Single edits to a minibinder for a bacterial L,D-transpeptidase domain

The target is a bacterial L,D-TPase catalytic domain-containing protein.

Target sequence: MWAGWLVLCSVFLGFLSARASAMPLRQWFEPQPSSYRLEVSKRARVMHLWQQDQLLRTFRVALGKQPNGTKQYRGDRRTPVGRYYIGDKRPSRRFHKFLALTYPNLSDAERGLSQNLIDQELWADILFAHLERTLPPQNTLLGGGVGIHGYGGRIELPIDWTEGCIAVSDQDIDYLYEILPVGTPVDIREE

Starting binder sequence: DEEEEEELFSWLDANPDSNTEVIIEKLRQYRHVLSGPLSAEKRQKIQDLVERLIEEADEEEEEEQ

Here is the predicted structure of the unmutated complex.
């Protein structure tokens, strides 16, 4: 009795699994959450979210208080230009949520080295951080603490107000924070 | 030191198509060379190599997805 029932139940459990999946095959083909990238145009004050070759969403951004040119040194209030990665994600009382970028990159490091802002050992530390898509040293004369973050409940005026970060609405940072893994590429262009 | 620098750059020139993990491990083995004095030209070569390795890794992630 139990063995016969188990055999029949196995057959019906196969059909019950198919019945529970009488949901269409579309449920099985949910998008994979990888291959995201961000592109920022400083001139246009927009950020594009791509998945593979598909543009998913465009965001308005606010930049650093000195919006022109790439970040050169700690405290210059410029938003960097170049290729970065999301190196860390954290909640923020001040900014709602924070996606830390891997600033400085190798181009920033080379410029910093030529200007005697860093030494060769720091240049190598930045190199290996980029290879690993981790945060490079954040307390050098090049500066750090650069990221994408919310307004933290501030009124969203159409001005550049950050110390070098990229600000989006609190709703937009919630969305980005949920879907973007550490290691996501972020390309920041002047144009 | 100069011998190790030449070893590294000769190996990189001879092995441009090694897989990414092999190249990264080689760079790790020579971290002390990369942390020491290095010409701007050689730093640029390393920068160009690293940008290419990162770009290739991004493409591989897309293909796996």
């Amino acid at each position: 009795m139990w063995a016969g029932w188990l055999v029949l139940c196995s057959v019906f459990l196969g059909f019950l699994s198919a019945r529970a999946s009488a949901m269409p095959l579309r449920q099985w083909f949910e998008p994979q959450p990888s291959s995201y990238r961000l592109e920022v145009s400083k001139r246009a004050r927009v950020m594009h979210l791509w998945q593979q070759d598909q543009l998913l969403r465009t965001f308005r951004v606010a930049l650093g208080k000195q919006p022109n040119g790439t970040k050169q040194y700690r405290g210059d209030r410029r938003t960097p230009v170049g290729r970065y990665y999301i190196g860390d994600k954290r909640p923020s009382r001040r900014f709602h949520k924070f996606l830390a970028l891997t600033y400085p990159n190798l181009s920033d490091a080379e410029r910093g080295l030529s200007q005697n802002l860093i030494d060769q050992e720091l240049w190598a530390d930045i190199l290996f951080a980029h290879l690993e898509r981790t945060l490079p040293p954040q307390n050098t004369l090049l500066g750090g603490g650069v990221g994408i973050h919310g307004y933290g409940g501030r009124i969203e005026l159409p001005i550049d107000w950050t110390e070098g970060c990229i600000a989006v609405s609190d709703q937009d940072i919630d969305y980005l924070y949920e879907i973007l893994p550490v290691g996501t590429p972020v390309d920041i262009r002047e144009e | 030191d100069e011998e190790e620098e030449e070893e590294l750059f000769s190996w990189l020139d001879a092995n441009p198509d090694s897989n990414t993990e092999v190249i990264i491990e080689k760079l790790r083995q020579y971290r002390h060379v990369l942390s020491g004095p290095l010409s701007a030209e050689k730093r640029q070569k390393i920068q160009d190599l690293v940008e290419r390795l990162i770009e290739e890794a991004d493409e591989e992630e897309e293909e796996e997805q």

All structures and binding outcomes here are computed estimates, and none has been measured.

Is the Arg43Tyr candidate predicted to bind better than its parent, the best design so far? Prediction: no, far worse. Arg43, in the binder's third helix, forms a salt bridge with target Glu110 and lies against Leu113 and Trp123. Tyrosine keeps the nonpolar contacts but has no charge to offer Glu110. Binder Gln47 picks up hydrogen bonds, while Leu34 loses its bond to target Gln120 and Ile46 leaves target Leu127. The missing charge is a likely cause, and the parent stays.

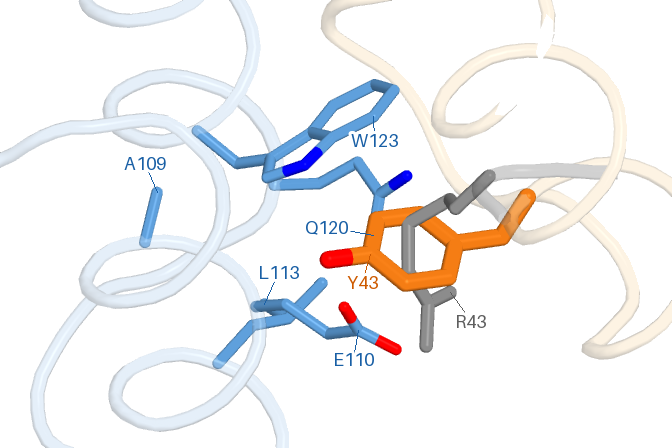
Arg43Tyr near target Glu110, Leu113 and Trp123, with the old side chain gray, the new one orange and target residues blue. Dashes in these pictures mark polar contacts in a single prediction; some don't hold up in repeat predictions, and the text doesn't count them.

Will Arg31His let the binder engage the target more strongly? Prediction: no, less strongly. Arg31, in the second helix, pairs with target Asp125 and rests on Phe128. Histidine still touches Phe128, but it is shorter and mostly uncharged, and the salt bridge disappears. That loss probably accounts for the decline.

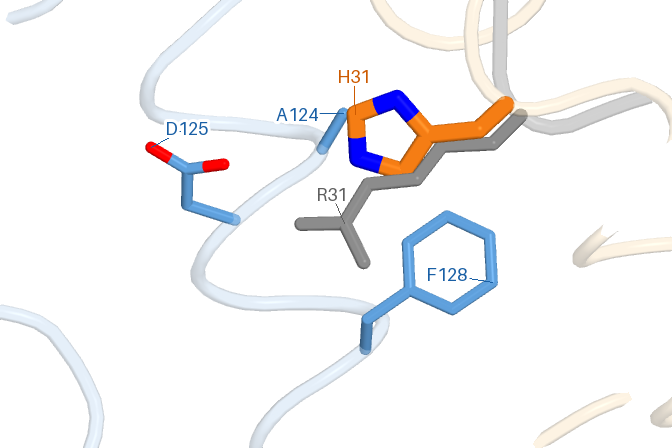
Arg31His beside target Ala124, Asp125 and Phe128.

Would you keep Arg31Glu or drop it? Prediction: drop it, as binding suffers. The contact with target Phe128 survives, but a negative charge now sits close to Asp125. An attraction has presumably become a repulsion.

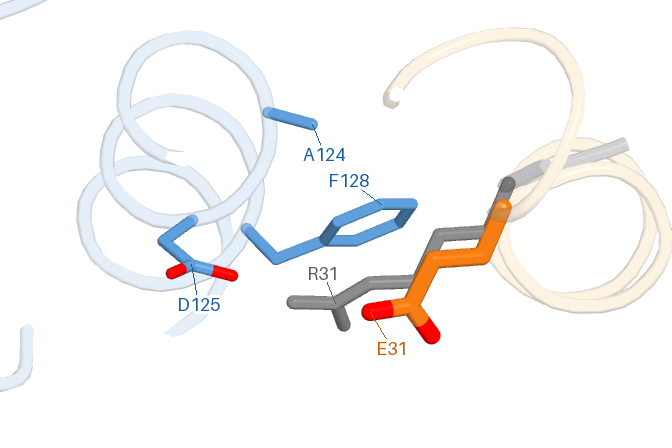
Arg31Glu with target Ala124, Asp125 and Phe128.

How should Arg31Tyr rank against the parent? Prediction: about level. Tyrosine lies against target Ala124 and Phe128 and hydrogen-bonds to Asp125. This suggests that a neutral hydrogen bond, with some added packing, can stand in for the salt bridge. A tie does not replace the parent, so Arg31 remains.

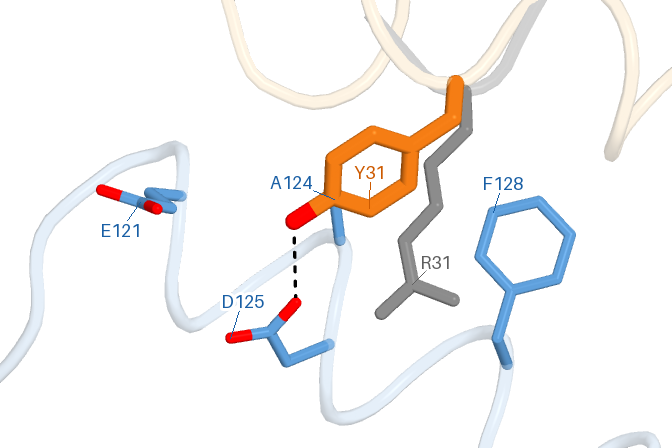
Arg31Tyr near target Ala124, Asp125 and Phe128, with the parent overlaid on the candidate's pose.

Does Glu61Asp bind less well than the parent? Prediction: no, about as well. Glu61, late in the third helix, forms a salt bridge with Arg133 in a target loop. The shorter aspartate loses it and only grazes target Trp2 and Gln32. Meanwhile binder Glu55 pairs with target Arg83, and binder Asp58 hydrogen-bonds to target Tyr85. Either these compensate or the original bridge contributes little, and the edit is not kept.

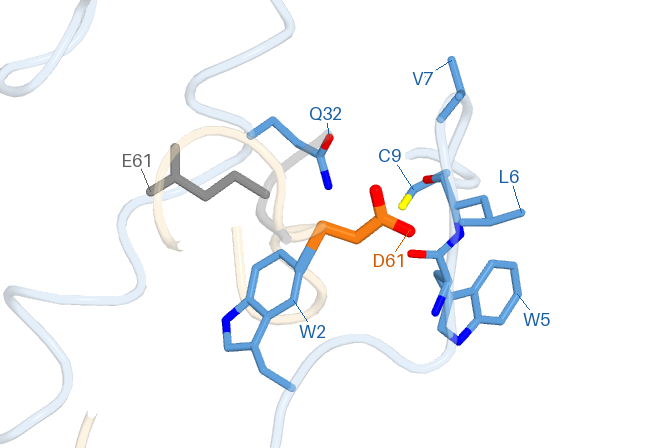
Glu61Asp near target Trp2 and Gln32, with the parent overlaid on the candidate's pose.

Is Arg31Trp predicted to be the better binder? Prediction: no, worse. The large ring spreads over target Glu121, Ala124, Asp125 and Phe128, but makes neither a salt bridge nor a hydrogen bond to Asp125. The comparison with tyrosine suggests that covering this surface is not enough, and that the aspartate needs a polar partner.

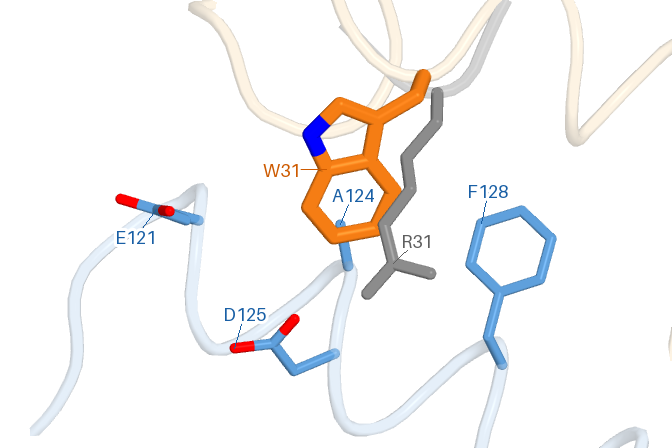
Arg31Trp among target Glu121, Ala124, Asp125 and Phe128, with the parent overlaid on the candidate's pose.

Will Arg28Lys strengthen the binder's hold? Prediction: no, it holds about as strongly. Arg28, in the second helix, leans on target Phe128, and lysine does the same. Both offer a long carbon chain with a positive tip, which probably makes them interchangeable here. The parent keeps Arg28.

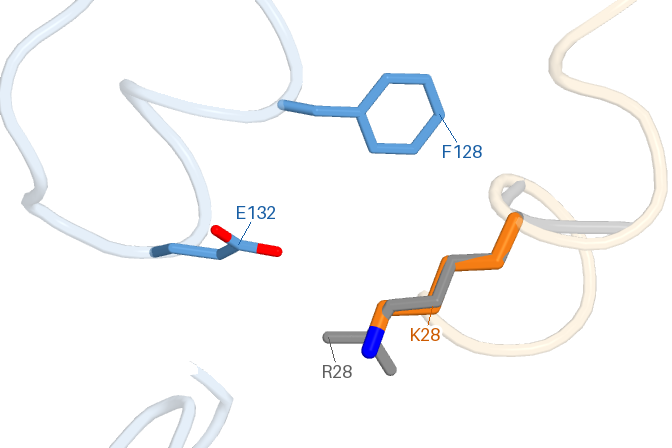
Arg28Lys beside target Phe128 and Glu132.

Should Leu34Glu be kept or dropped? Prediction: drop it, as binding suffers badly. Leu34, in the second helix, sits against target Phe128 while its backbone hydrogen-bonds to Gln120. Glutamate makes no lasting contact with the target. The backbones of binder Gly36 and Leu38 take over the bonding to Gln120, but binder Ile46 and Val50 both come away from target Leu127. A charge in place of leucine appears to unsettle the wider hydrophobic patch.

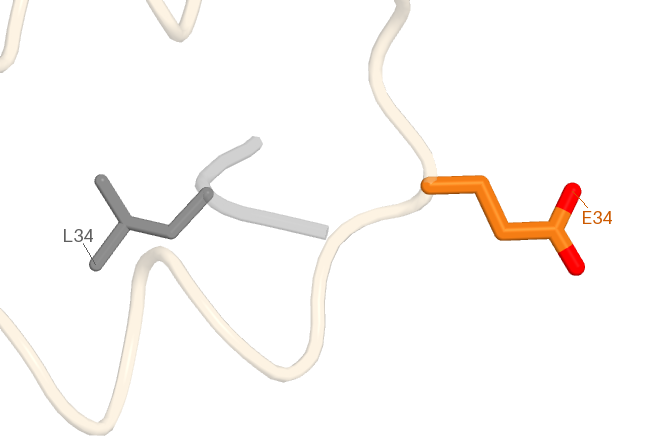
Leu34Glu, with the parent overlaid on the candidate's pose and no target residue near enough to draw.

Where does Arg43Leu rank relative to the parent? Prediction: far below it. Leucine preserves the contacts with target Leu113 and Trp123 but gives up the salt bridge to Glu110. Binder Ile46 again leaves target Leu127, and binder Gln47 gains a hydrogen bond to Trp123. An aromatic and an aliphatic replacement now fare alike, which points to arginine's charge as what both lack.

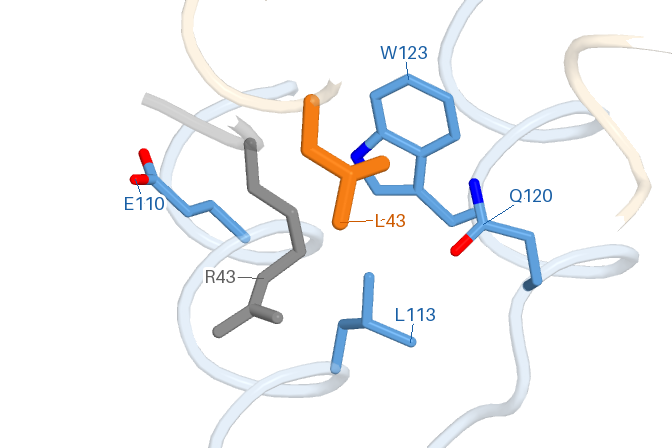
Arg43Leu near target Glu110, Leu113 and Trp123.

Does Leu27Glu weaken binding? Prediction: yes, greatly. Leu27, in the second helix, lies against target Phe128. With glutamate the complex cannot be modelled reliably, so its contacts cannot be read. A plausible reason is the cost of burying a carboxylate against a nonpolar ring.

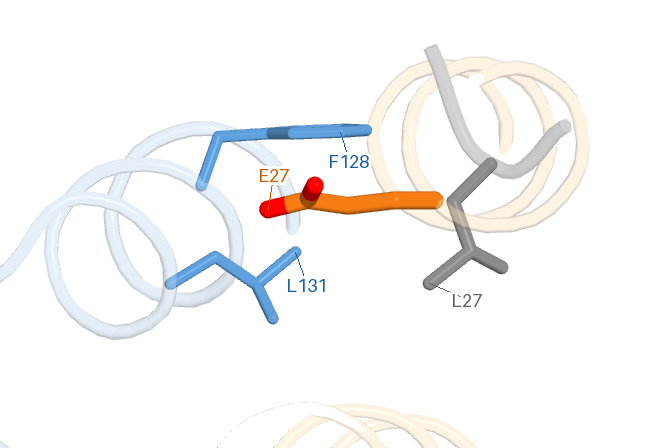
Leu27Glu near target Phe128 and Leu131, with the candidate overlaid on the parent's pose.

Is Ile24Lys predicted to bind better than the parent? Prediction: yes, better. Ile24, in the second helix, touches target Leu131. Lysine keeps that contact and adds a hydrogen bond to the Leu131 backbone. Binder Leu27 now reaches Leu131 too, although binder Asp58 loses its salt bridge to target Arg83. Lysine may suit this spot because its carbon chain can cover the leucine while its amine finds a polar partner. This candidate becomes the parent.

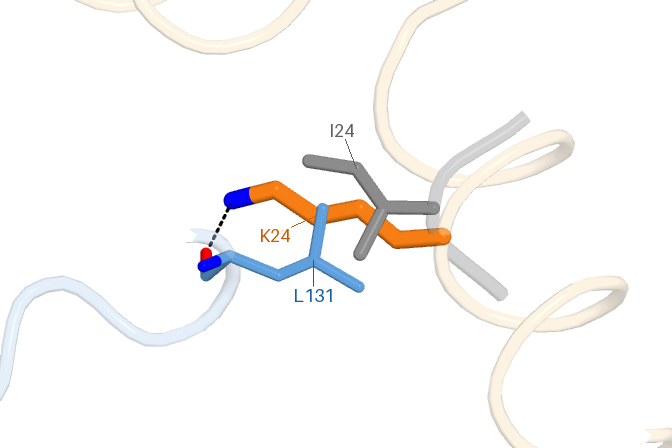
Ile24Lys beside target Leu131.

Will Asp58Gln let the binder engage more strongly? Prediction: yes, more strongly. Asp58, in the third helix, forms a salt bridge with target Arg133. Glutamine hydrogen-bonds to the same arginine and also rests on Pro185 in a target strand. The longer, neutral side chain probably fits better between a charged group and a nonpolar ring, while binder Glu61 still supplies a countercharge. The new parent carries Ile24Lys and Asp58Gln.

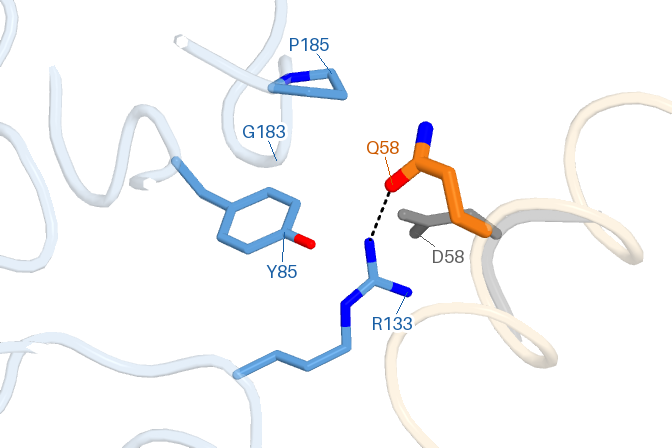
Asp58Gln among target Tyr85, Arg133, Gly183 and Pro185.

Would you keep Leu38His? Prediction: drop it, as binding suffers. Leu38, in the loop between the binder's second and third helices, nestles against target Trp123. The more polar histidine leaves the tryptophan and only brushes Gln120. A new contact between binder Glu51 and target Leu106 apparently cannot make up for the lost hydrophobic packing.

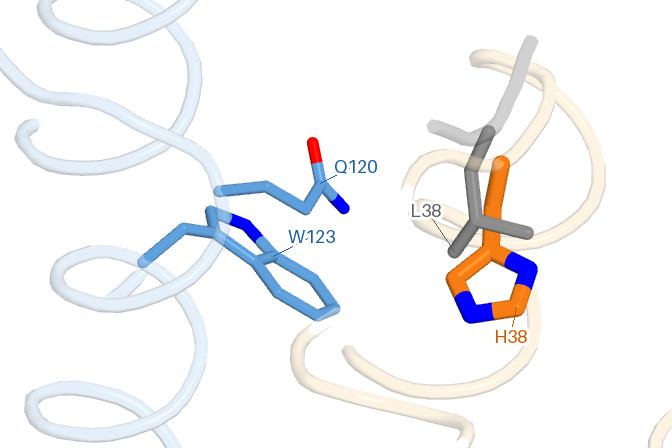
Leu38His near target Gln120 and Trp123.

How should Val50Ala rank against the parent? Prediction: about level. Val50, in the third helix, touches target Leu106, Leu127 and Leu131, whereas alanine reaches only Leu131. Binder Lys24 and Leu27 lose their packing against Leu131, and Gln58 its hydrogen bond to target Arg133. In exchange, Lys24 pairs with target Glu132 and regains its bond to the Leu131 backbone, absent from the current parent's model, while binder Arg28 returns to target Phe128. These shifts may cancel out. Valine stays.

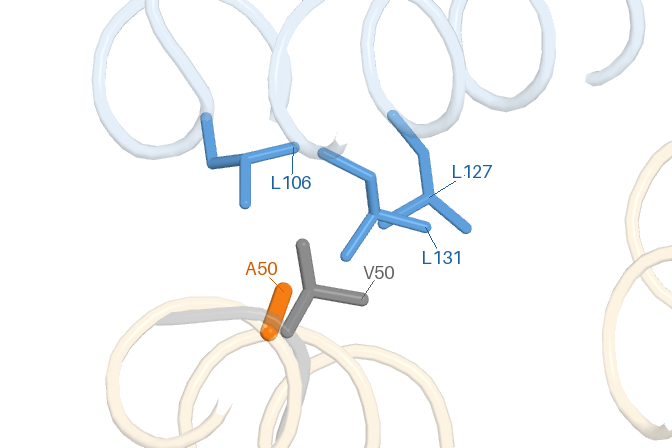
Val50Ala facing target Leu106, Leu127 and Leu131.

Does Ala57Glu bind less well than the parent? Prediction: no, about as well. Ala57, in the third helix, scarcely reaches target Arg133, and glutamate forms a salt bridge with it. The bond from binder Lys24 to the target Leu131 backbone also reappears. Arg133 already has partners in binder Gln58 and Glu61, so another may add little. The edit is not carried forward.

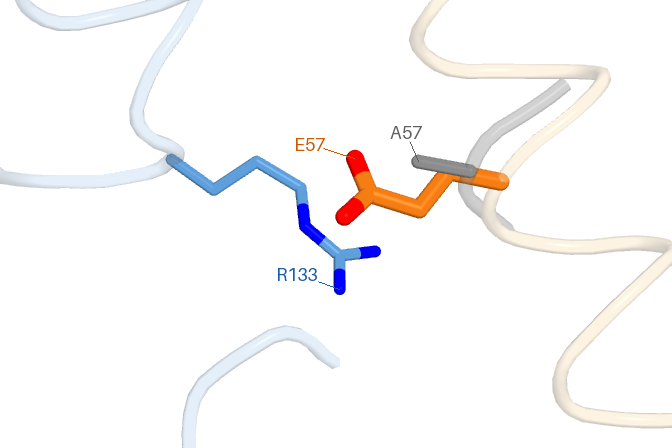
Ala57Glu beside target Arg133.

Is Glu61Asp predicted to improve binding on the current parent? Prediction: no, binding is comparable. This time aspartate retains the salt bridge to target Arg133. The edit has now tied both with and without that bridge, suggesting that little depends on it. Glu61 remains.

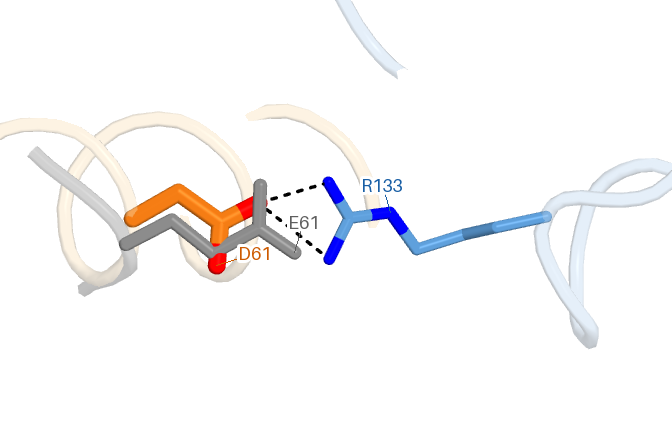
Glu61Asp beside target Arg133, with the parent overlaid on the candidate's pose.

Will Arg31Trp give a stronger hold now that Lys24 and Gln58 are present? Prediction: no, a weaker one. Tryptophan covers target Ala124, Asp125 and Phe128 but again forms no polar bond to Asp125. Binder Lys24 bonds to the target Leu131 backbone and binder Arg28 touches Phe128, yet these gains seem too small to replace the salt bridge.

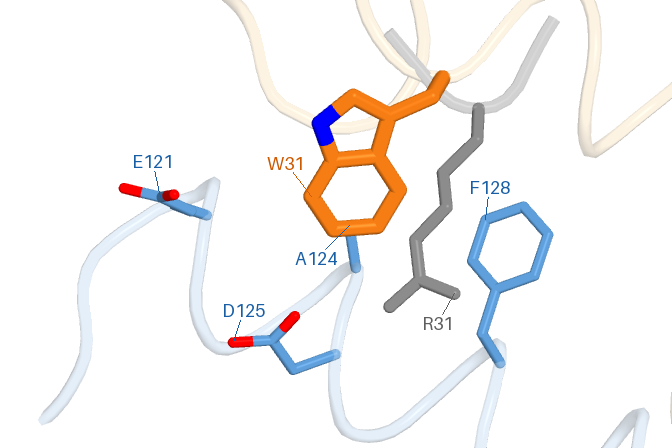
Arg31Trp among target Glu121, Ala124, Asp125 and Phe128.

Would you keep Glu62Ser or drop it? Prediction: either way, binding hardly shifts. Glu62, near the end of the third helix, only skims target Ser35. Serine makes a backbone hydrogen bond to target Ser34, but binder Gln65 no longer rests on that residue, and binder Glu51 gains a contact with target Leu106. This looks like an even trade, and the parent stays.

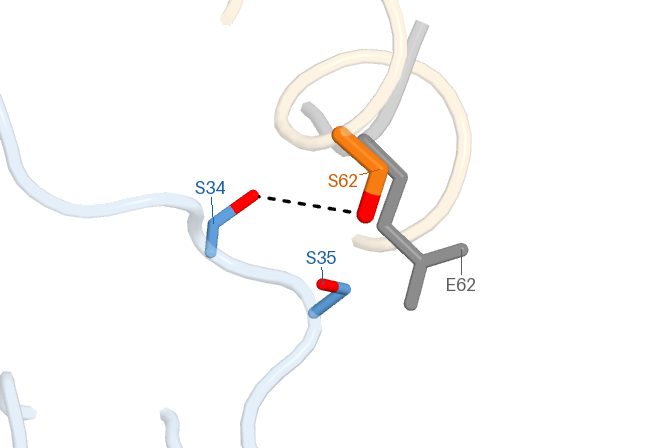
Glu62Ser near target Ser34 and Ser35.

The best design carries Ile24Lys and Asp58Gln. It is predicted to bind far better than the starting binder, and its interface is modelled with confidence.

Final binder sequence: DEEEEEELFSWLDANPDSNTEVIKEKLRQYRHVLSGPLSAEKRQKIQDLVERLIEEAQEEEEEEQ

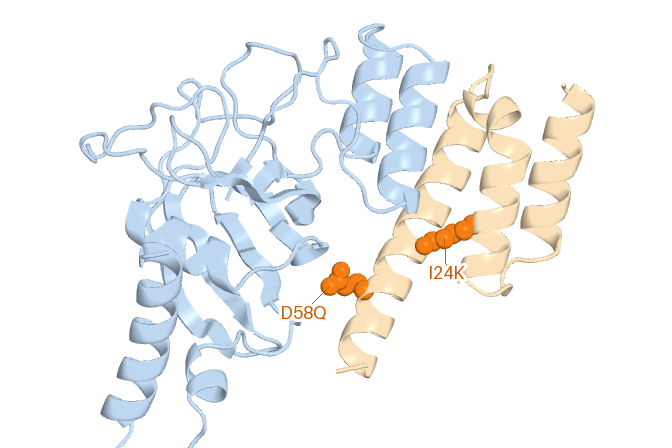
The whole final complex, with the target pale blue, the binder pale orange and the side chains changed from the start shown as orange spheres.

The predictions favor a binder that covers the target's helical patch of Trp123, Leu127, Phe128 and Leu131 with nonpolar side chains. Leucine serves at binder positions 27, 34 and 38, where glutamate at the first two and histidine at the third are best avoided. Ile46 and Val50 also lie on this patch, though position 46 is untested and position 50 tolerates alanine.

Around the patch, the predictions favor partners for the target's acids. Binder position 43 wants arginine opposite Glu110, and packing alone is no substitute. Position 31 wants a side chain that bonds to Asp125 while resting on Phe128, which arginine and tyrosine manage and histidine, glutamate and tryptophan do not.

The predicted gains come from long side chains that combine packing with a polar tip: lysine at binder position 24 against target Leu131, and glutamine at 58 between target Arg133 and Pro185. Position 28 accepts arginine or lysine, and the edits tried at 57, 61 and 62 make little predicted difference, even when they add a salt bridge or hydrogen bond.